# Interface mutants of a minibinder against archaeal S-adenosylmethionine decarboxylase

The target was an archaeal S-adenosylmethionine decarboxylase proenzyme, the precursor of an enzyme of polyamine synthesis. The binding site lay across its β-strands and their adjoining loops.

Target sequence: MESTMLKIKQLLVDLYGCRADLDDDELLQRVLEEAAEKAGSTVVNRLVHRFHPVGVSVFLILAETHISIQTWPEHDYAAVDIFVCGEGNDPSAAWEVIRERLEPESHEIKEITRSIGERRA

Starting sequence of the 85-residue minibinder: QNLDYPIGGLTLAEVQKIGDEIGARAEELSLDELVAAIRENSDDNPLVFEFHHAKVLAAVPGPKREEFHLKMRDAYVEFMEERNQ

This is the structural model for those sequences.
């Protein structure tokens, strides 16, 4: 009853000057899985897409939400989307993992907050 | 890889095919038209939207990729805000 609907926080992060290998899809997948675990989310599926000549997208599907990364190794740039929901999930914890593992020189964060409530016809 | 996994009203295989079809039109369409096509084919699902973003970005010519990315970020914020209403 108390958990009918909750606020959902989504972080859209631009990472600049990343020192990690942004063309390493296995590394990126491990980083995102660790981030999902720290956020309290369960991964139900994974999708990896590789760009040519370089660059990777990793998508972790978390039932109704996701965590994803898209990389431009030629610019040392990554775009990260942390969309988690549910009581006890913490997008900031996922962000801290990603920041530590990708080692950006700087970042910009856009925070989107949604309130999910009851539908009205 | 579970290509039968449902995402909204589609499977992952169907999402991938749609993204390929949009990306194939990257030389024909303007950046704004590409953004609109992605939005129209996202089935009200943020994951589908971001998947199409990545797929189509690979087809956009290098000089235009940064502009496309910025347009997609703005469109995604609008997409999410509309779902929030």

All structures and effects described here were computed from models of the interface, not measured. Each mutant was made from, and compared with, the best design at that point, termed the template. Mutations always refer to the binder.

## Helix 4 and the edges of the site

In Arg65Lys+Met80Glu, the original arginine had lain against target Trp72 and paired with Glu74, while the methionine had touched target Phe83 and Arg114. Following these mutations, predicted binding was probably reduced. The mutant could not be placed reliably on the target, so its contacts were unknown and neither mutation could be singled out.

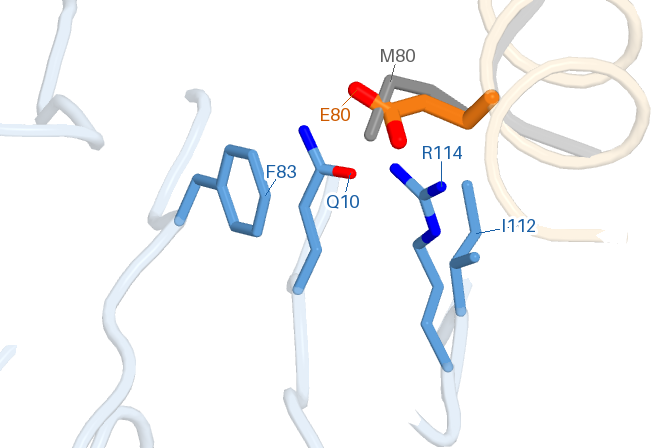
Met80Glu overlaid on the template's pose, with the old side chain gray, the new one orange and target Gln10, Phe83, Ile112 and Arg114 blue. Here and below, any dashes link polar atoms that lie close in one sampled model; some don't hold up in repeat predictions, and the text doesn't count them.

Glu66Leu replaced a glutamate that only grazed target His75. In silico, affinity improved greatly, and the mutant became the template. Leu66 rested against target Trp72 and Tyr77, an aromatic pair that probably suited a nonpolar partner better than a carboxylate. The gain came despite rearrangement along helix 3, where binder Lys55, Leu57 and Ala58 lost contacts.

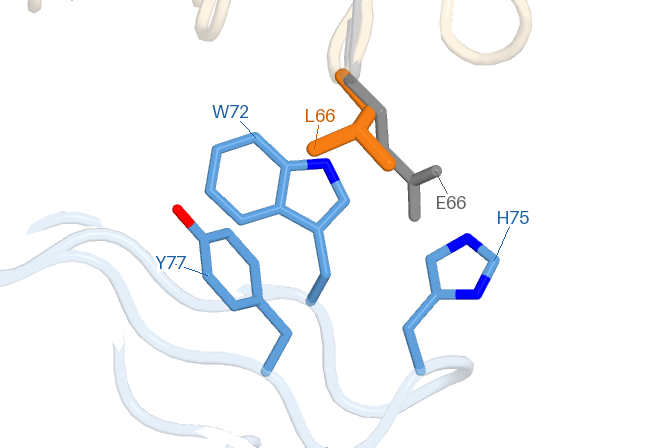
Glu66Leu near target Trp72, His75 and Tyr77, with the old binder overlaid on the new pose.

Arg65Asp reversed the charge of a residue that now lay against target Phe51. This mutant was predicted to underperform the template. Asp65 scarcely reached target Trp72, and new contacts from binder Lys64 to target Phe51, Val56 and Ser57 did not compensate. Arginine's reach, its charge or both may have mattered.

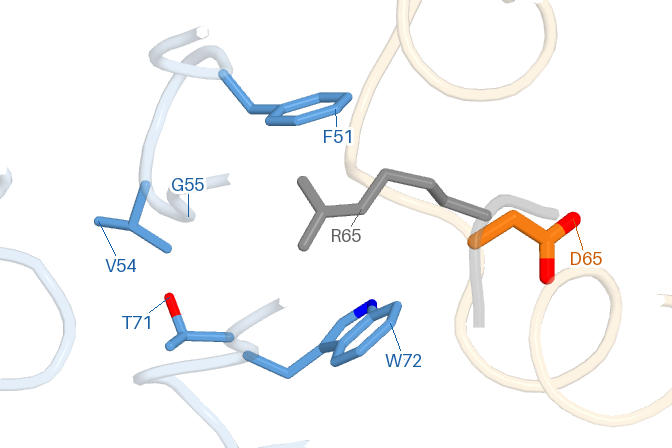
Arg65Asp with target Phe51, Thr71 and Trp72.

Arg83Leu removed a positive charge that sat close to target Arg114. Following this mutation, modelled binding was greatly enhanced, and it was carried forward. Leu83 packed against the same arginine, probably replacing electrostatic repulsion with modest nonpolar contact.

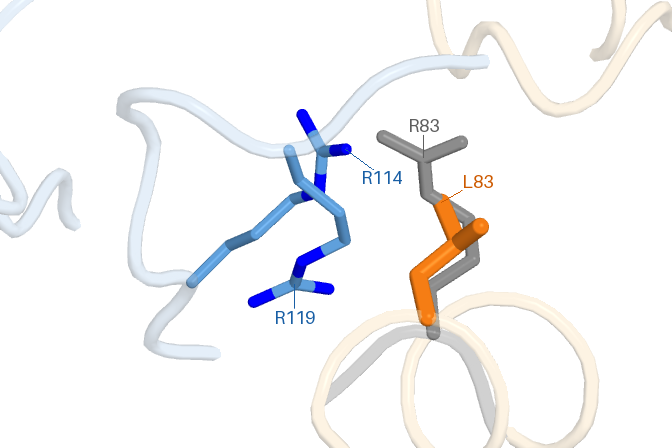
Arg83Leu with target Arg114 and Arg119.

## The N-terminal loop and helix 3

Tyr5Leu altered a loop residue that touched target Val44 and Ala63 and hydrogen-bonded to the Ala63 backbone. Computed affinity declined relative to the template. Leu5 made no consistent contact with the target, suggesting that tyrosine's long ring and hydroxyl had helped to moor the loop.

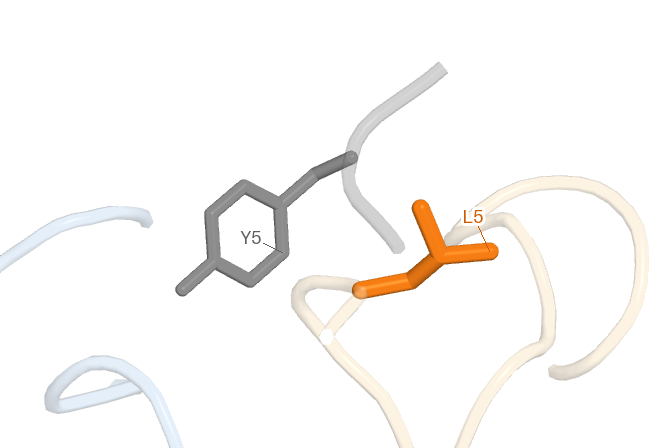
Tyr5Leu, with the old binder overlaid on the new pose and no target residue near enough to draw.

Phe51Ile+Ala54Phe changed two helix 3 residues: the phenylalanine had touched target Leu47, Phe59 and Ile61, and the alanine only Phe59. The mutant outperformed the template in the models and replaced it. Ile51 retained only the Phe59 contact, whereas Phe54 spread across target Leu47, Val48, His49, Ser57 and Phe59. This coverage of neighboring strands plausibly explained the gain, although the mutations were not tested separately. Binder Leu83 no longer touched target Arg114.

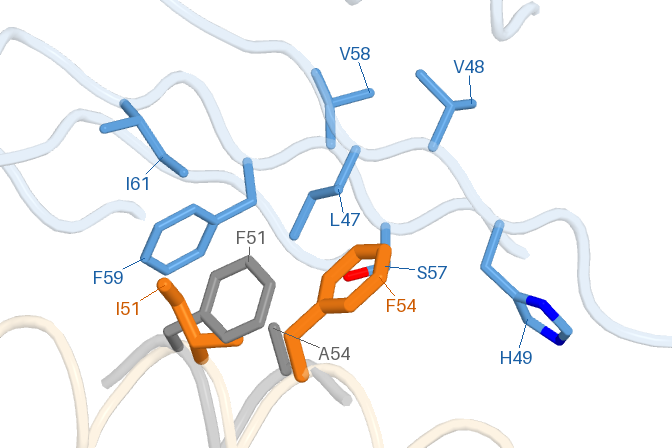
Phe51Ile+Ala54Phe with target Leu47, His49, Ser57, Phe59 and Ile61.

In Glu50Ser+Leu57Lys, the glutamate had lain against target Phe59 and His66, near the like-charged Asp81, and the leucine against target Phe51 and Gln70. Following these mutations, predicted binding was essentially unaltered, and the template was kept. Both new residues preserved the packing, and Lys57 hydrogen-bonded to target Ser57. Any benefit may have been offset by the loss of hydrogen bonds from binder Arg73 to the target backbone.

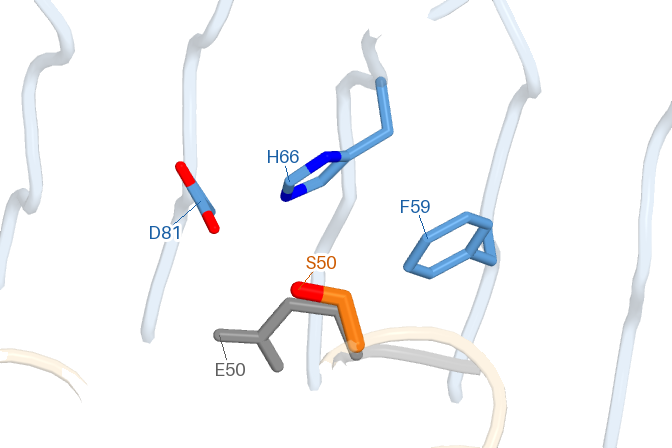
Glu50Ser with target Phe59, His66 and Asp81.

## Helices 3 and 4 across the strands

Arg73Gln replaced a residue that touched target Leu12, formed a salt bridge with Asp14 and hydrogen-bonded to the backbones of Val13 and Val80. In silico, affinity was on par with the template, which was retained. Gln73 merely brushed target Asp14 and Ala79. The contacts did not explain this tolerance, though polar bonds often barely repay the cost of displacing water.

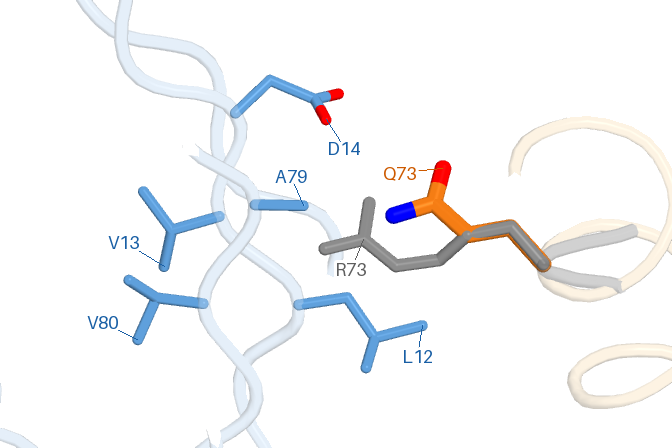
Arg73Gln with target Leu12, Val13, Asp14, Ala79 and Val80.

In Leu47Met+Tyr76Trp, the leucine had contacted target Phe59, Ile61, Glu64 and His66, while the tyrosine had touched target Ile112 and hydrogen-bonded to Gln10. The mutant was predicted to underperform the template. Met47 exchanged target His66 for Thr65, and Trp76 kept the hydrogen bond but traded target Ile112 for Leu12 and His66. Binder Met80 also left Ile112, so poorer coverage of that residue may have contributed.

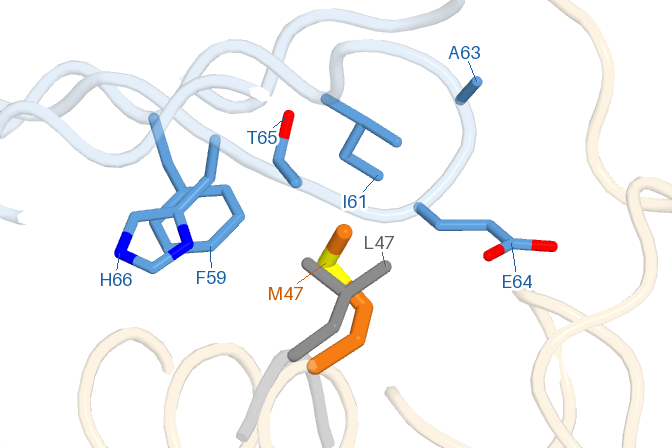
Leu47Met with target Phe59, Ile61, Glu64, Thr65 and His66.

Met80Trp enlarged a side chain resting on target Ile112 and Arg114. Following this mutation, modelled binding was reduced. Trp80 kept both partners, reached target Phe83 and hydrogen-bonded to Gln10, so the contacts did not account for the decline. A rigid indole may have fitted less comfortably than flexible methionine.

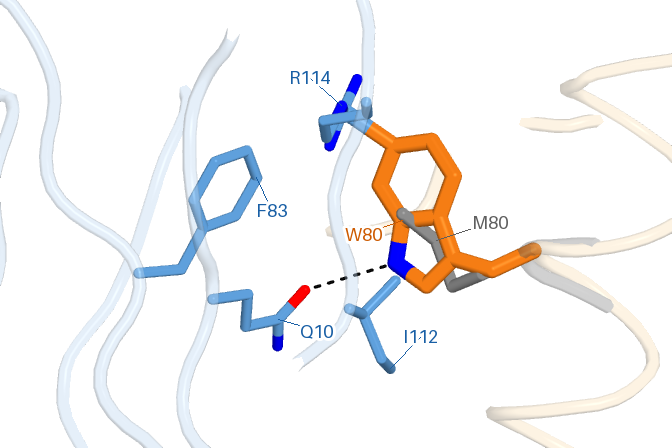
Met80Trp with target Gln10, Phe83, Ile112 and Arg114.

Arg65Phe replaced an arginine that, in this template, touched target Phe51 and Trp72 and hydrogen-bonded to the Thr71 backbone. Computed affinity declined. Phe65 kept both aromatic neighbors but could not form the hydrogen bond, and binder Leu66 lost contact with target Tyr77. Nonpolar packing alone apparently could not substitute for arginine.

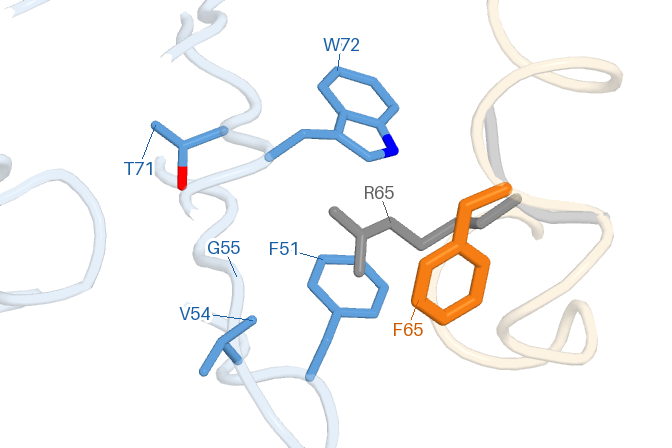
Arg65Phe with target Phe51, Thr71 and Trp72.

## The binder's aromatic contacts

Tyr5Glu+Tyr76Phe changed the loop tyrosine beside target Val44 and Ala63 and the helix 4 tyrosine beside target Gln10 and Ile112. The mutant fell short of the template in the models. Glu5 found no stable partner, while Phe76 touched only Gln10, without a hydrogen bond. The loss at position 5 resembled that in Tyr5Leu and might have sufficed, leaving the value of the Tyr76 hydroxyl unresolved.

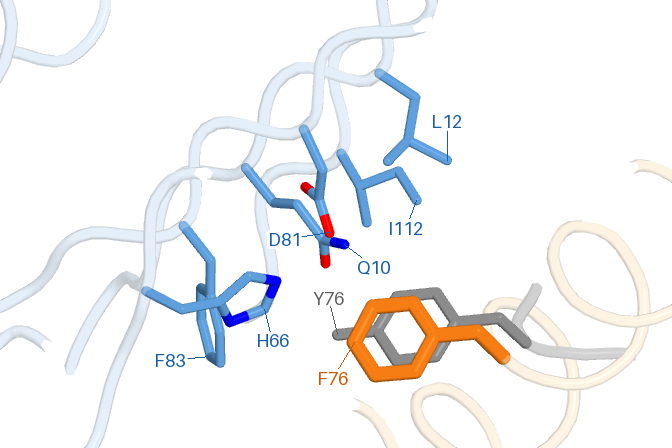
Tyr76Phe with target Gln10, Leu12, Phe83 and Ile112.

In Phe54Met+Asn84Tyr, the phenylalanine had covered the target patch around His49 and Phe59, and the asparagine had touched target Arg114. Following these mutations, predicted binding was sharply reduced. Met54 reached the same residues as the ring had, and Tyr84 added target Ile8 and Ile116, but binder Asn2 and Tyr5 lost their hydrogen bonds to the target. Less snug packing at position 54 or displacement by the bulkier Tyr84 could have been responsible.

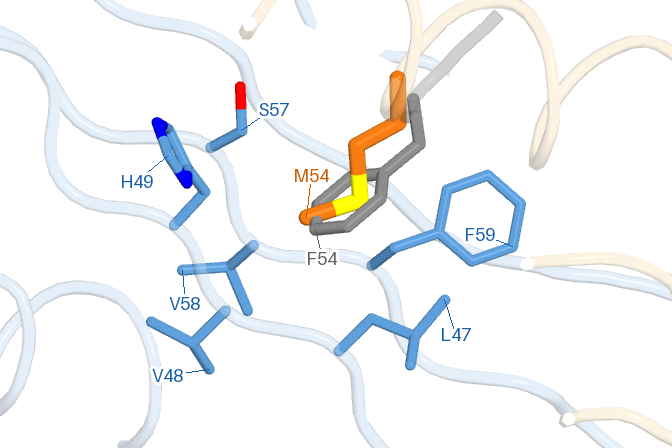
Phe54Met with target Leu47, Val48, His49, Ser57 and Phe59.

## The sheet around target Asp81 and its periphery

In Glu50Tyr+Arg65Ile, the glutamate had sat by target Phe59, His66 and Asp81, and the arginine by target Phe51, Thr71 and Trp72. In silico, affinity fell far below that of the template. Tyr50 kept its packing and hydrogen-bonded to Asp81, while Ile65 retained the aromatic contacts but lost the bond to Thr71. That loss echoed Arg65Phe, although crowding by Tyr50 could not be excluded.

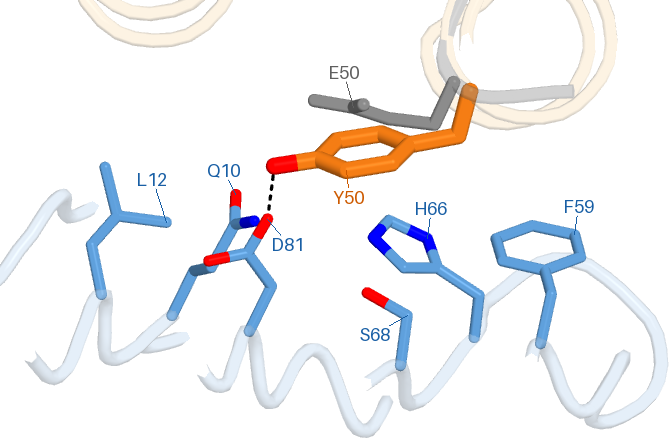
Glu50Tyr with target Phe59, His66, Ser68 and Asp81.

Gln16Ile+Glu50Gln altered a helix 1 residue at the fringe of target Leu47 and neutralized the glutamate near target Asp81. The mutant was predicted to perform like the template and was not adopted. Ile16 remained peripheral, and Gln50 hydrogen-bonded to Asp81. Binder Arg73 again lost its bonds to the target backbone, so one set of polar contacts may simply have replaced another.

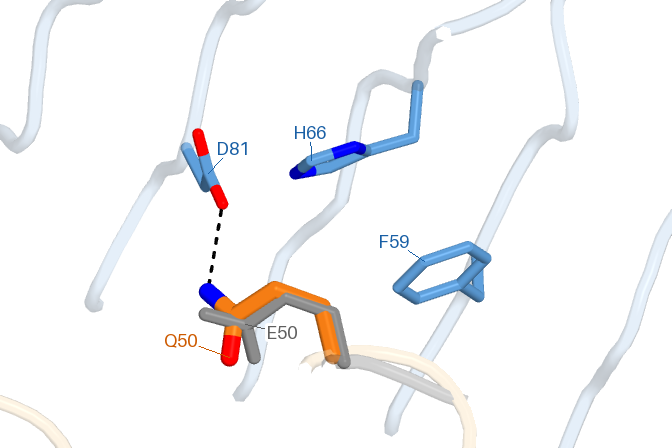
Glu50Gln with target Phe59, His66 and Asp81.

Gln1Met changed the N-terminal residue, which only skimmed target Asn45 and Arg46. Following this mutation, modelled binding was about the same, and the template stood. Met1 settled against target Leu47, but a contact from a presumably mobile chain end seemed to add little.

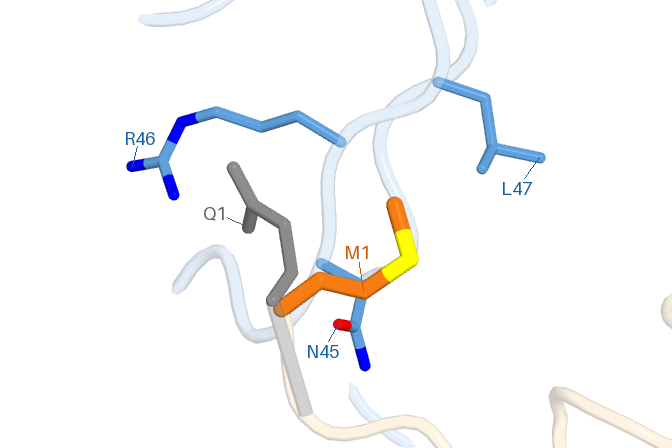
Gln1Met with target Asn45, Arg46 and Leu47.

Phe54Trp enlarged the ring lying over target Leu47, Val48, His49, Ser57 and Phe59. Computed affinity declined relative to the template. Trp54 covered much the same patch and hydrogen-bonded to Ser57. The contacts offered no clear cause, but the surface may have matched a phenyl ring better than an indole.

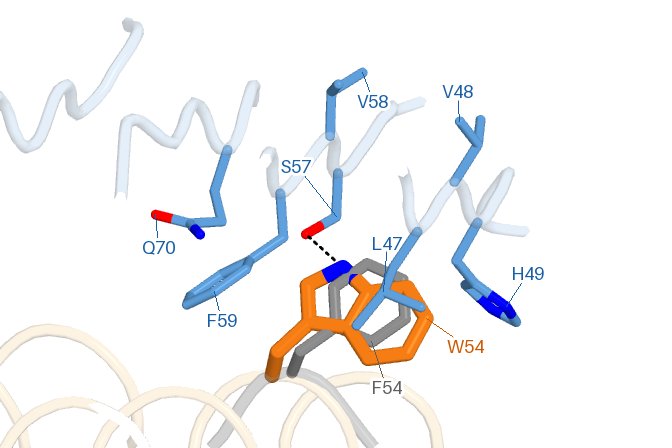
Phe54Trp with target Leu47, His49, Ser57, Phe59 and Gln70.

Met80Asp placed a short acidic residue where methionine had touched target Ile112 and Arg114. The mutant was predicted to underperform the template by a wide margin. Asp80 formed a salt bridge with Arg114 but no longer reached Ile112, and binder Leu47 lost contact with target Ile61. The ion pair probably could not repay the lost nonpolar packing, in keeping with the earlier mutant containing Met80Glu.

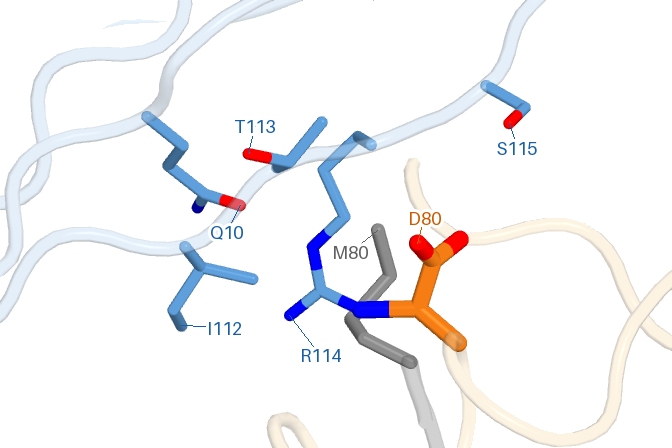
Met80Asp with target Gln10, Ile112 and Arg114.

Glu50Lys reversed the charge of the residue lying against target Phe59 and His66, near Asp81. Following this mutation, predicted binding was essentially unaltered, and the template was kept. Lys50 preserved the packing and formed a salt bridge with Asp81, while binder Arg73 lost its bonds to the target backbone. As with serine and glutamine, changing the charge here appeared to bring no net benefit.

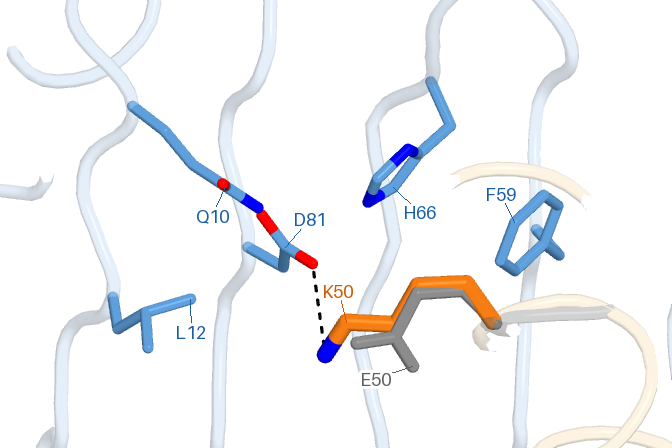
Glu50Lys with target Phe59, His66 and Asp81.

## The interface as a whole

The best design of the series carried Phe51Ile+Ala54Phe+Glu66Leu+Arg83Leu. It ranked far above the starting design in predicted binding, and its interface was modelled with confidence.

Final sequence: QNLDYPIGGLTLAEVQKIGDEIGARAEELSLDELVAAIRENSDDNPLVFEIHHFKVLAAVPGPKRLEFHLKMRDAYVEFMEELNQ

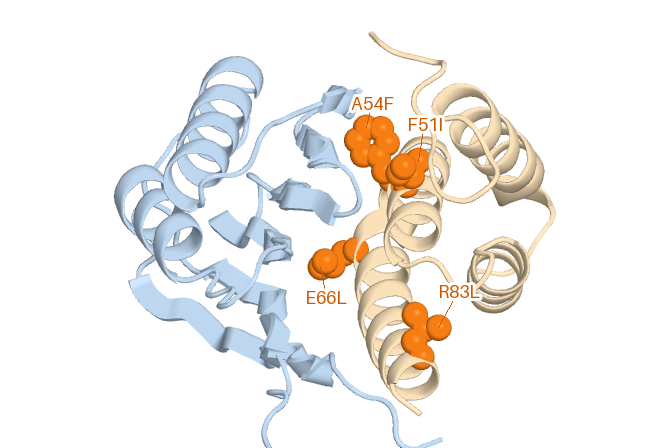
The final complex, with the target pale blue, the binder pale orange and side chains that differ from the start as orange spheres.

The predictions favored well-fitted nonpolar side chains on helices 3 and 4. The clearest cases were leucine at binder position 66, against target Trp72 and Tyr77, and leucine instead of a positive charge at position 83, near target Arg114. Phenylalanine at 54, accompanied by isoleucine at 51, suited the strands around target Phe59, and flexible methionine at 80 suited target Ile112 and Arg114.

The models also preferred residues that combined packing with a hydrogen bond to the target backbone at two positions: tyrosine at 5 and arginine at 65. Keeping binder Leu47 and Tyr76 was supported only by double mutants. Position 73 tolerated glutamine, position 50 tolerated serine, glutamine or lysine, and added hydrophobicity at 1 or 16 brought no evident gain.

The predictions argued against acidic residues at 65 or 80, purely nonpolar residues at 65, smaller side chains at 5 and tryptophan at 54 or 80. An added hydrogen bond or salt bridge was not enough to improve predicted binding at this site.